Helical minibinder variants against a Hymenobacter VapC45 protein

The starting design is a 65-residue minibinder that lays two helices against a VapC45 PIN-like domain-containing protein from Hymenobacter. All structures and changes in binding described here come from computation, not from experiment.

Target sequence: MSLEPQPDPVFFLDRTVATPRVQAALREQQTAFVSHADLFRPETPDTEWLPAVAARGLCVLTQERRIRYNPLEQQALLASGAGTFIIVAKGLTSAELAACVVRALPRLHRFASRTPRPFLAKVYVDGSVQLLSSPS

Starting design: QKHLTRKERIKLRLVLHIEQAIKIMEEFIDGIKNGPQKERNKEYIKDKEAALAKHKEFLEAIKAQ

Computed backbone of the complex, before any changes:
């Protein structure tokens, strides 16, 4: 019987989340990730990078809180096939954002392992995670 | 595969996770190098290779633990 571990999902940090502090914090927490800047030019539109990221099984982490209120954007995210986590806290400094992401890490992993893609989920400042939307 | 400790299993999973990230970055870099406008993209490719090197440094640090 094989005991080889299976890789967890790799997080993809969009430009709203991929600050130097968040990246350093993830490395300190021994968490693998790639950022938008690792793969794309700054001007690459969502319509191009979302399908590419989704096809590779990456889980998106974003601070685009407006998505909660925009059904067309939600539909586009779900249609991409991605699992997406939206940090809904407002007014966070870079240090507070990094701390929020670190607090959330165990729940992000657990949620991603339990929830079939695509999905949209909210991440609160305390690190809790709640499903926002998925296909019916 | 003999008896792996909990620490050894956690480390192996992390290594595989980082290697997946590196593989994805290499695919994207190769696509730029082999695609249109590769000469126009020379500085962009250099920036992406520097980012890849940082991820590889992280991987090597984990392996050395």
């Amino acid at each position: 019987m094989s005991l080889e571990p299976q890789p967890d999902p790799v997080f993809f940090l969009d430009r709203t989340v991929a600050t130097p502090r968040v990246q350093a914090a993830l490395r300190e927490q021994q968490t693998a990730f790639v950022s938008h800047a690792d793969l794309f030019r700054p001007e690459t539109p969502d319509t191009e990078w979302l399908p590419a990221v989704a096809a590779r099984g990456l889980c998106v982490l974003t601070q685009e809180r407006r998505i909660r209120y925009n059904p067309l954007e939600q539909q586009a995210l779900l249609a991409s096939g991605a699992g997406t986590f939206i940090i809904v806290a407002k007014g966070l400094t870079s240090a507070e954002l990094a701390a929020c992401v670190v607090r959330a890490l165990p729940r992000l992993h657990r949620f991603a392992s339990r929830t079939p893609r695509p999905f949209l989920a909210k991440v609160y400042v305390d690190g809790s995670v709640q499903l926002l939307s998925s296909p019916s | 595969q003999k008896h792996l400790t909990r620490k050894e299993r956690i480390k192996l999973r992390l290594v595989l996770h980082i290697e997946q990230a590196i593989k994805i970055m290499e695919e994207f870099i190769d696509g730029i190098k082999n695609g249109p406008q590769k000469e126009r993209n020379k500085e962009y490719i250099k920036d992406k290779e520097a980012a890849l090197a940082k991820h590889k440094e992280f991987l090597e640090a984990i392996k050395a633990q």

On the binder's first helix, I24, M25 and F28 cover a largely hydrophobic patch that includes target V34, L39, F40 and L58, while E27 pairs with target R56. On the second helix, N41, Y44, K48 and H55 follow the target's A37 to R41 stretch, and F58 and I62 lie against target Q30. Each step mutates the parent sequence, meaning the best design so far, and is compared with it.

Q: What does Y44F do on the binder's second helix?

A: Computed binding stays about the same. Phenylalanine keeps the ring against target F40 and R41 but lacks the hydroxyl that hydrogen-bonds to the R41 backbone. The ring alone seems sufficient in this setting, and the starting design remains the parent sequence.

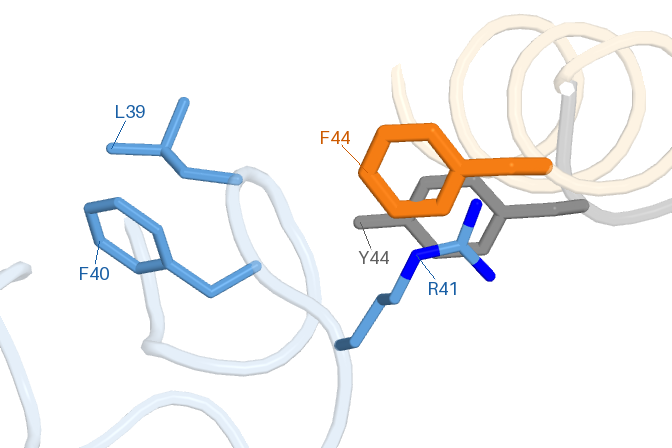
Y44F, with the old side chain in gray, the new one in orange and target L39, F40 and R41 in blue. Throughout, dashed lines are the polar contacts of just the one model drawn; the text counts only contacts that most of the models share.

Q: How does E27M, on the first helix, fare?

A: It brings a large predicted loss. Glutamate forms a salt bridge with target R56, which neutral methionine cannot replace. That may be the cause, but the variant cannot be placed reliably on the target, so its contacts are unknown. E27 stays.

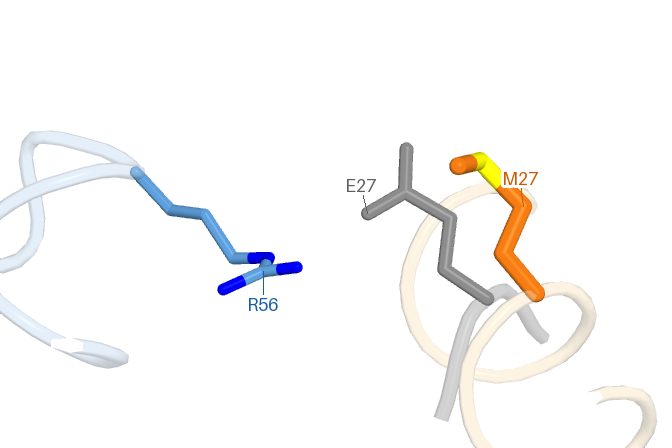
E27M beside target R56, with the variant laid onto the parent's pose.

Q: What follows from K48V on the second helix?

A: The modelled interface deteriorates sharply, so the parent keeps K48. Lysine lies along target D38 and donates a hydrogen bond to the backbone of A37. Valine still touches D38 but has no side-chain donor, which probably contributes to the loss. Binder F28 also parts from target R56.

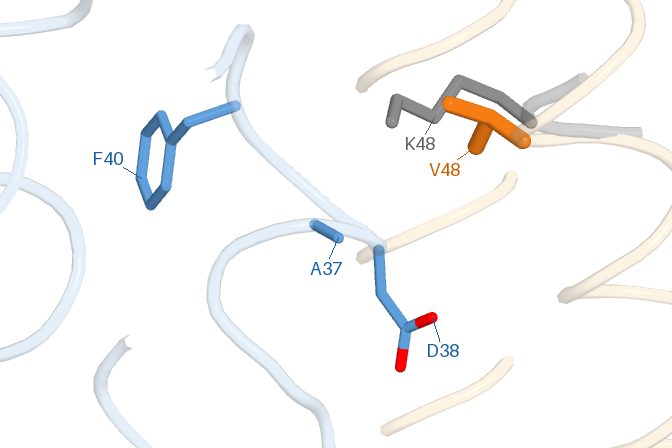
K48V with target A37, D38 and F40.

Q: What about I62V, near the end of that helix?

A: This variant is expected to be a stronger binder and becomes the parent sequence. Isoleucine rests against target Q30, whereas valine, one carbon smaller, only grazes it. Elsewhere, binder Y44 loses touch with target F40. These contacts do not explain the gain.

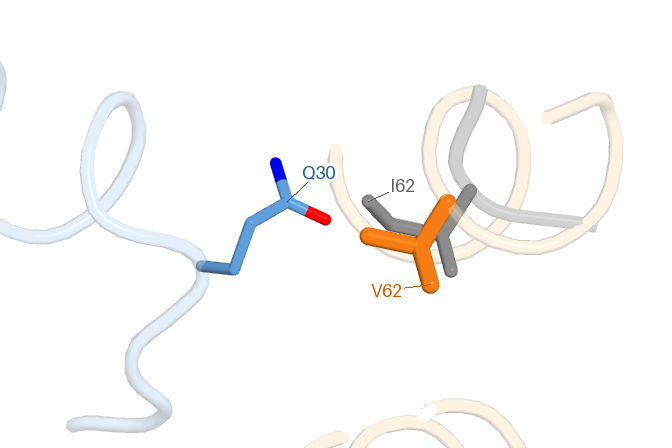
I62V next to target Q30.

Q: What happens when K48E reverses a charge on the binder?

A: Computed binding goes down, and the mutation is dropped. Glutamate stays against target D38 but cannot donate lysine's hydrogen bond to the A37 backbone. Placing one acidic side chain beside another may add repulsion. A new contact between binder L14 and target A32 does not make up the difference.

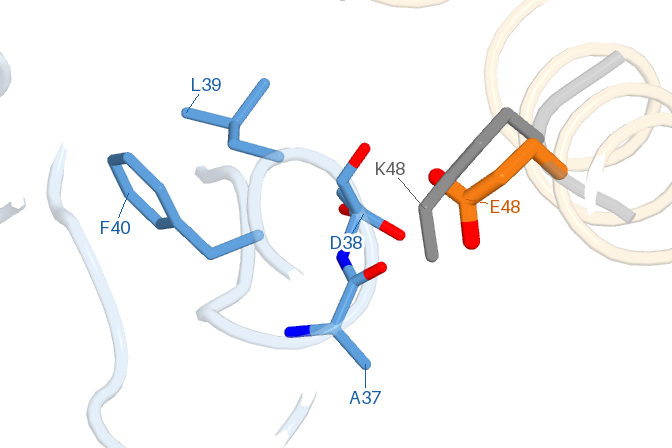
K48E alongside target A37, D38, L39 and F40.

Q: How does the design respond to E27F?

A: The result is a predicted loss, so E27 is retained. The ring lies against target R56, but this appears a poor substitute for the salt bridge. Binder Y44 regains target F40, while binder F28 and H55 lose their contacts with target R56 and V34, respectively.

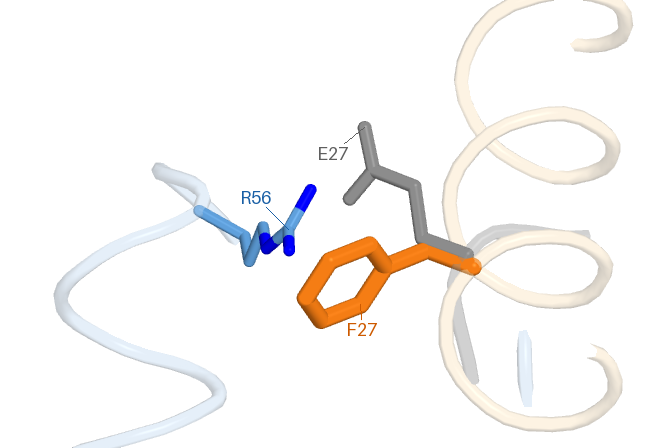
E27F and target R56.

Q: And E27D, which keeps the negative charge?

A: It is expected to be a much weaker binder and is set aside. Aspartate, one methylene shorter, makes no lasting contact with the target, suggesting that pairing with R56 takes reach as well as charge. Binder Y44 picks up contacts with target L39 and F40, but binder L14, K54 and H55 separate from target T31, R27 and V34, respectively.

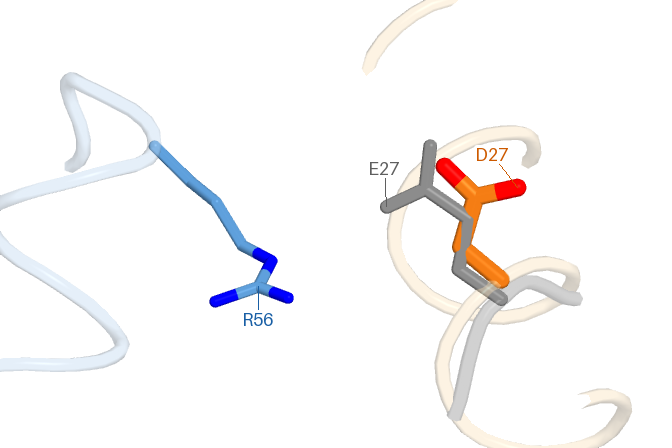
E27D shown with target R56.

Q: What does Y44F do now that the parent carries V62?

A: Here the modelled interface deteriorates, and tyrosine stays. Phenylalanine touches target F40 and R41 but again gives up the hydrogen bond to the R41 backbone, and binder H55 loses target V34. The hydroxyl may matter more in this background, though the contacts do not settle why. A mutation that is neutral in one parent need not be neutral in another.

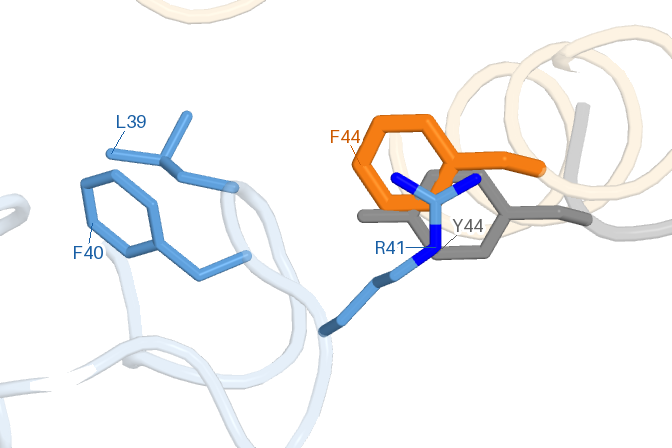
Y44F with target L39, F40 and R41.

Q: What comes of L14K on the first helix?

A: Computed binding goes up, and K14 joins V62 in the parent sequence. Leucine sits against target Q30 and T31. Lysine keeps the Q30 contact and adds a hydrogen bond to it, plausibly a better match for this polar spot.

Other contacts shift too. Binder A21 meets target V10, and binder Y44 regains target F40 while moving its hydrogen bond from the backbone of R41 to that of L39. Binder I24 leaves target L39, and E27 loses its salt bridge to target R56, so that bridge alone may not explain the earlier results at position 27.

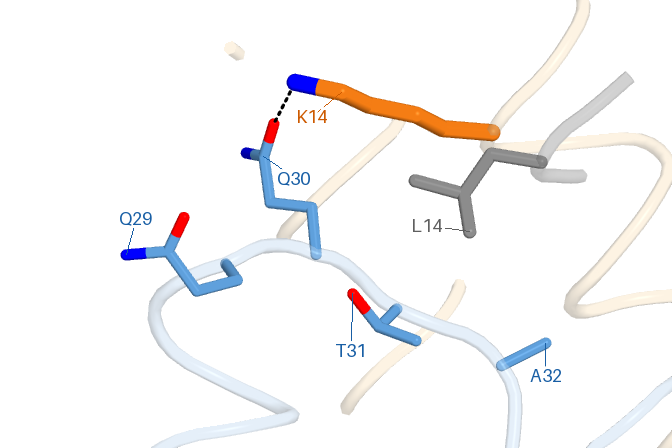
L14K near target Q29, Q30, T31 and A32.

Q: What is the effect of A21Y, further along the same helix?

A: The predicted loss is large, and the parent is unchanged. Alanine fits its methyl group against target V10, whereas the tyrosine variant has no dependable placement on the target. The ring may be too bulky for the space, but there are no reliable contacts to confirm this.

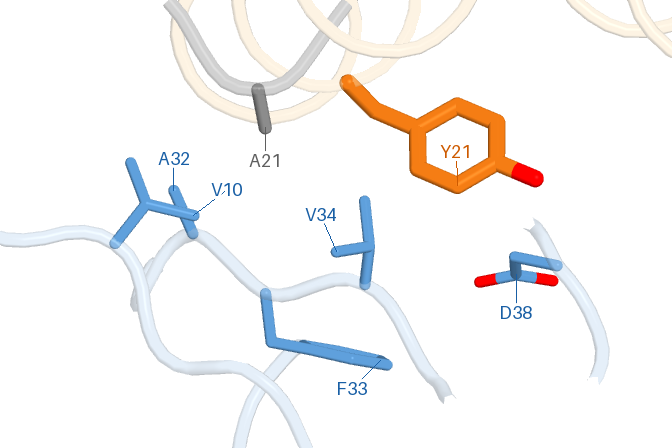
A21Y with target V10, A32, F33, V34 and D38.

Q: How does F58Y, on the second helix, turn out?

A: It is expected to be a weaker binder, so F58 stays. Phenylalanine rests on target R27, Q30 and T31. Tyrosine keeps R27 and Q30 but trades packing against T31 for a hydrogen bond to its backbone. That bond may not repay the cost of taking the hydroxyl out of water.

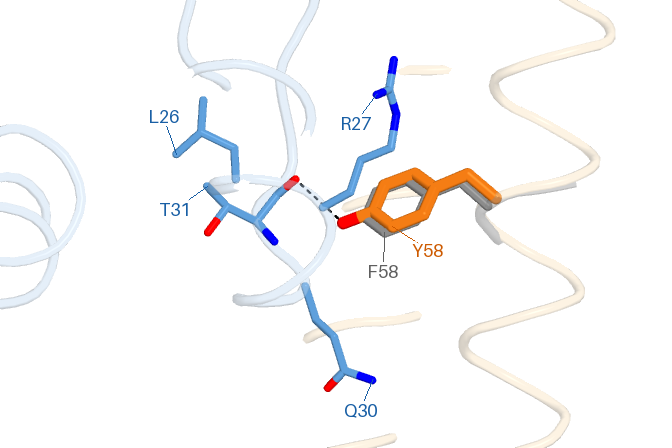
F58Y beside target L26, R27, Q30 and T31.

Q: What happens with A21M?

A: Computed binding falls, and alanine is kept. Methionine reaches beyond target V10 to touch A32, F33 and V34 as well. Together with the tyrosine result, this suggests that a large side chain here crowds the interface, even when it adds contacts.

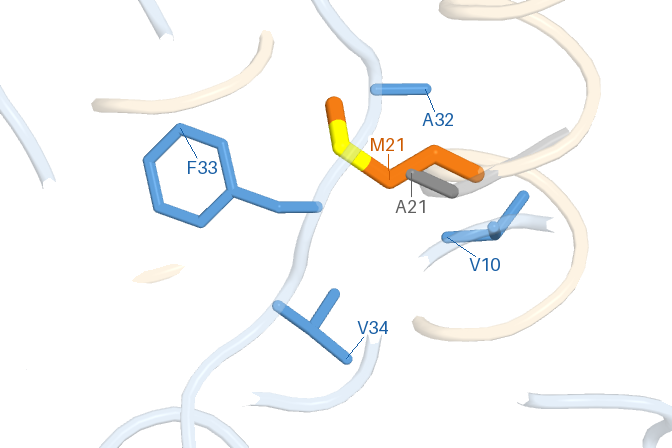
A21M among target V10, A32, F33 and V34.

Q: What does T5S do in the loop before the first helix?

A: Predicted binding is essentially unchanged, and the parent keeps T5. Neither threonine nor serine holds a contact with the target, which is probably why removing a methyl group matters little.

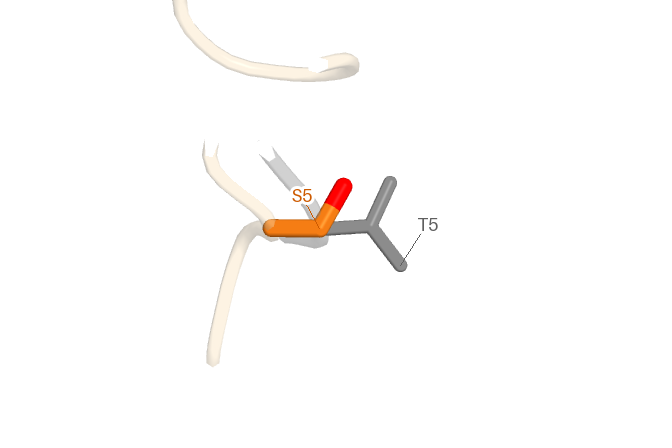
T5S, with no target residue close enough to be drawn.

Q: How about L12K on the first helix?

A: The modelled interface holds steady, and the mutation is not carried forward. Neither side chain engages the target consistently. The same substitution helps at position 14, so its value seems to depend on having a partner within reach.

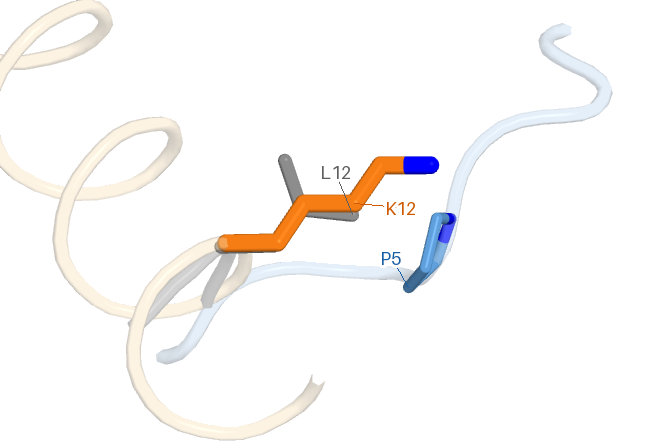
L12K with target P5.

Q: What results from A51R on the second helix?

A: There is a predicted gain, and R51 enters the parent sequence. Alanine only brushes target D38, while arginine extends along A37 and forms a salt bridge with D38. Its length and positive charge appear well suited to this acidic site.

Binder I24 also recovers target L39, E27 pairs with target R56 again, and the Y44 hydrogen bond returns from the target's L39 backbone to that of R41. Binder A21 loses contact with target V10.

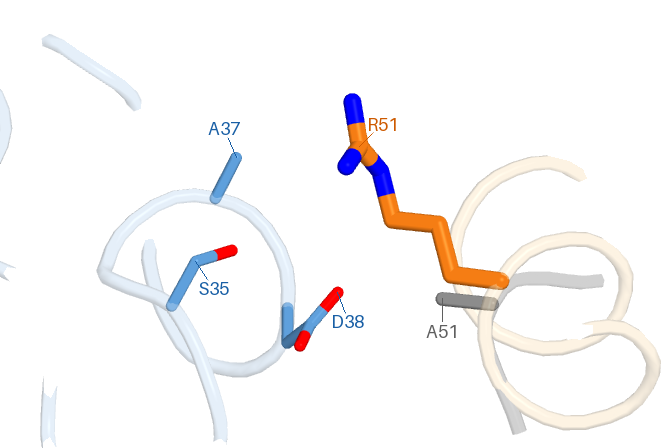
A51R near target S35, A37 and D38.

Q: What does K48N do with R51 in place?

A: The modelled interface deteriorates, so lysine remains. Asparagine can donate a hydrogen bond, but it seems too short here: it scarcely reaches target A37 and D38, and the backbone bond disappears, as with valine and glutamate. Binder K54 gains target R27, but binder I24 loses target L58, and binder F28 loses target F40 and R56.

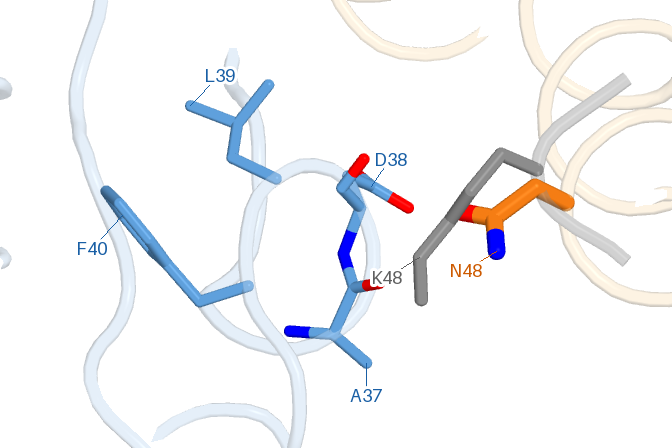
K48N alongside target A37, D38, L39 and F40.

The best design overall carries L14K/A51R/I62V. It is expected to be a much stronger binder than the start, and its interface is modelled with confidence.

Final design: QKHLTRKERIKLRKVLHIEQAIKIMEEFIDGIKNGPQKERNKEYIKDKEARLAKHKEFLEAVKAQ

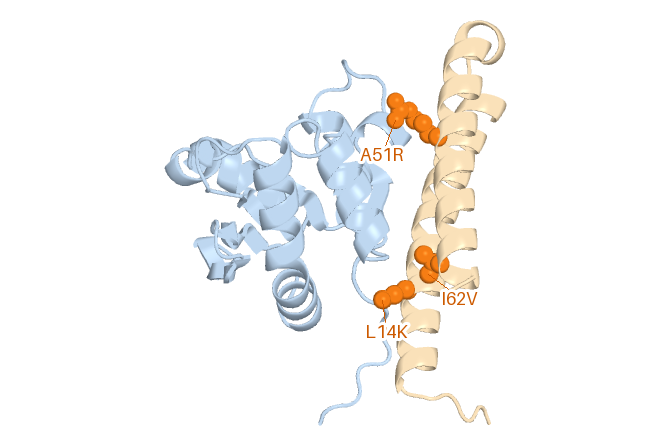
The whole final complex, with the target in pale blue, the binder in pale orange and the L14K/A51R/I62V side chains as orange spheres.

The predictions favor a binder with long, positively charged side chains beside target A37 and D38: lysine at 48 for the backbone hydrogen bond and arginine at 51 for the salt bridge, with H55 also bonding to D38. Opposite target R56, they prefer glutamate at 27 to aspartate, methionine or phenylalanine. Around target Q30, they favor lysine at 14, phenylalanine at 58 and, for unclear reasons, valine at 62. Tyrosine is the safer ring at 44, against target F40 and R41.

Binder I24, M25 and F28 supply the hydrophobic packing in the model, with H17 and N41 adding hydrogen bonds, although no step tests these positions. The predictions argue against bulk at 21, a hydroxyl on the ring at 58, and shorter or acidic replacements for lysine at 48.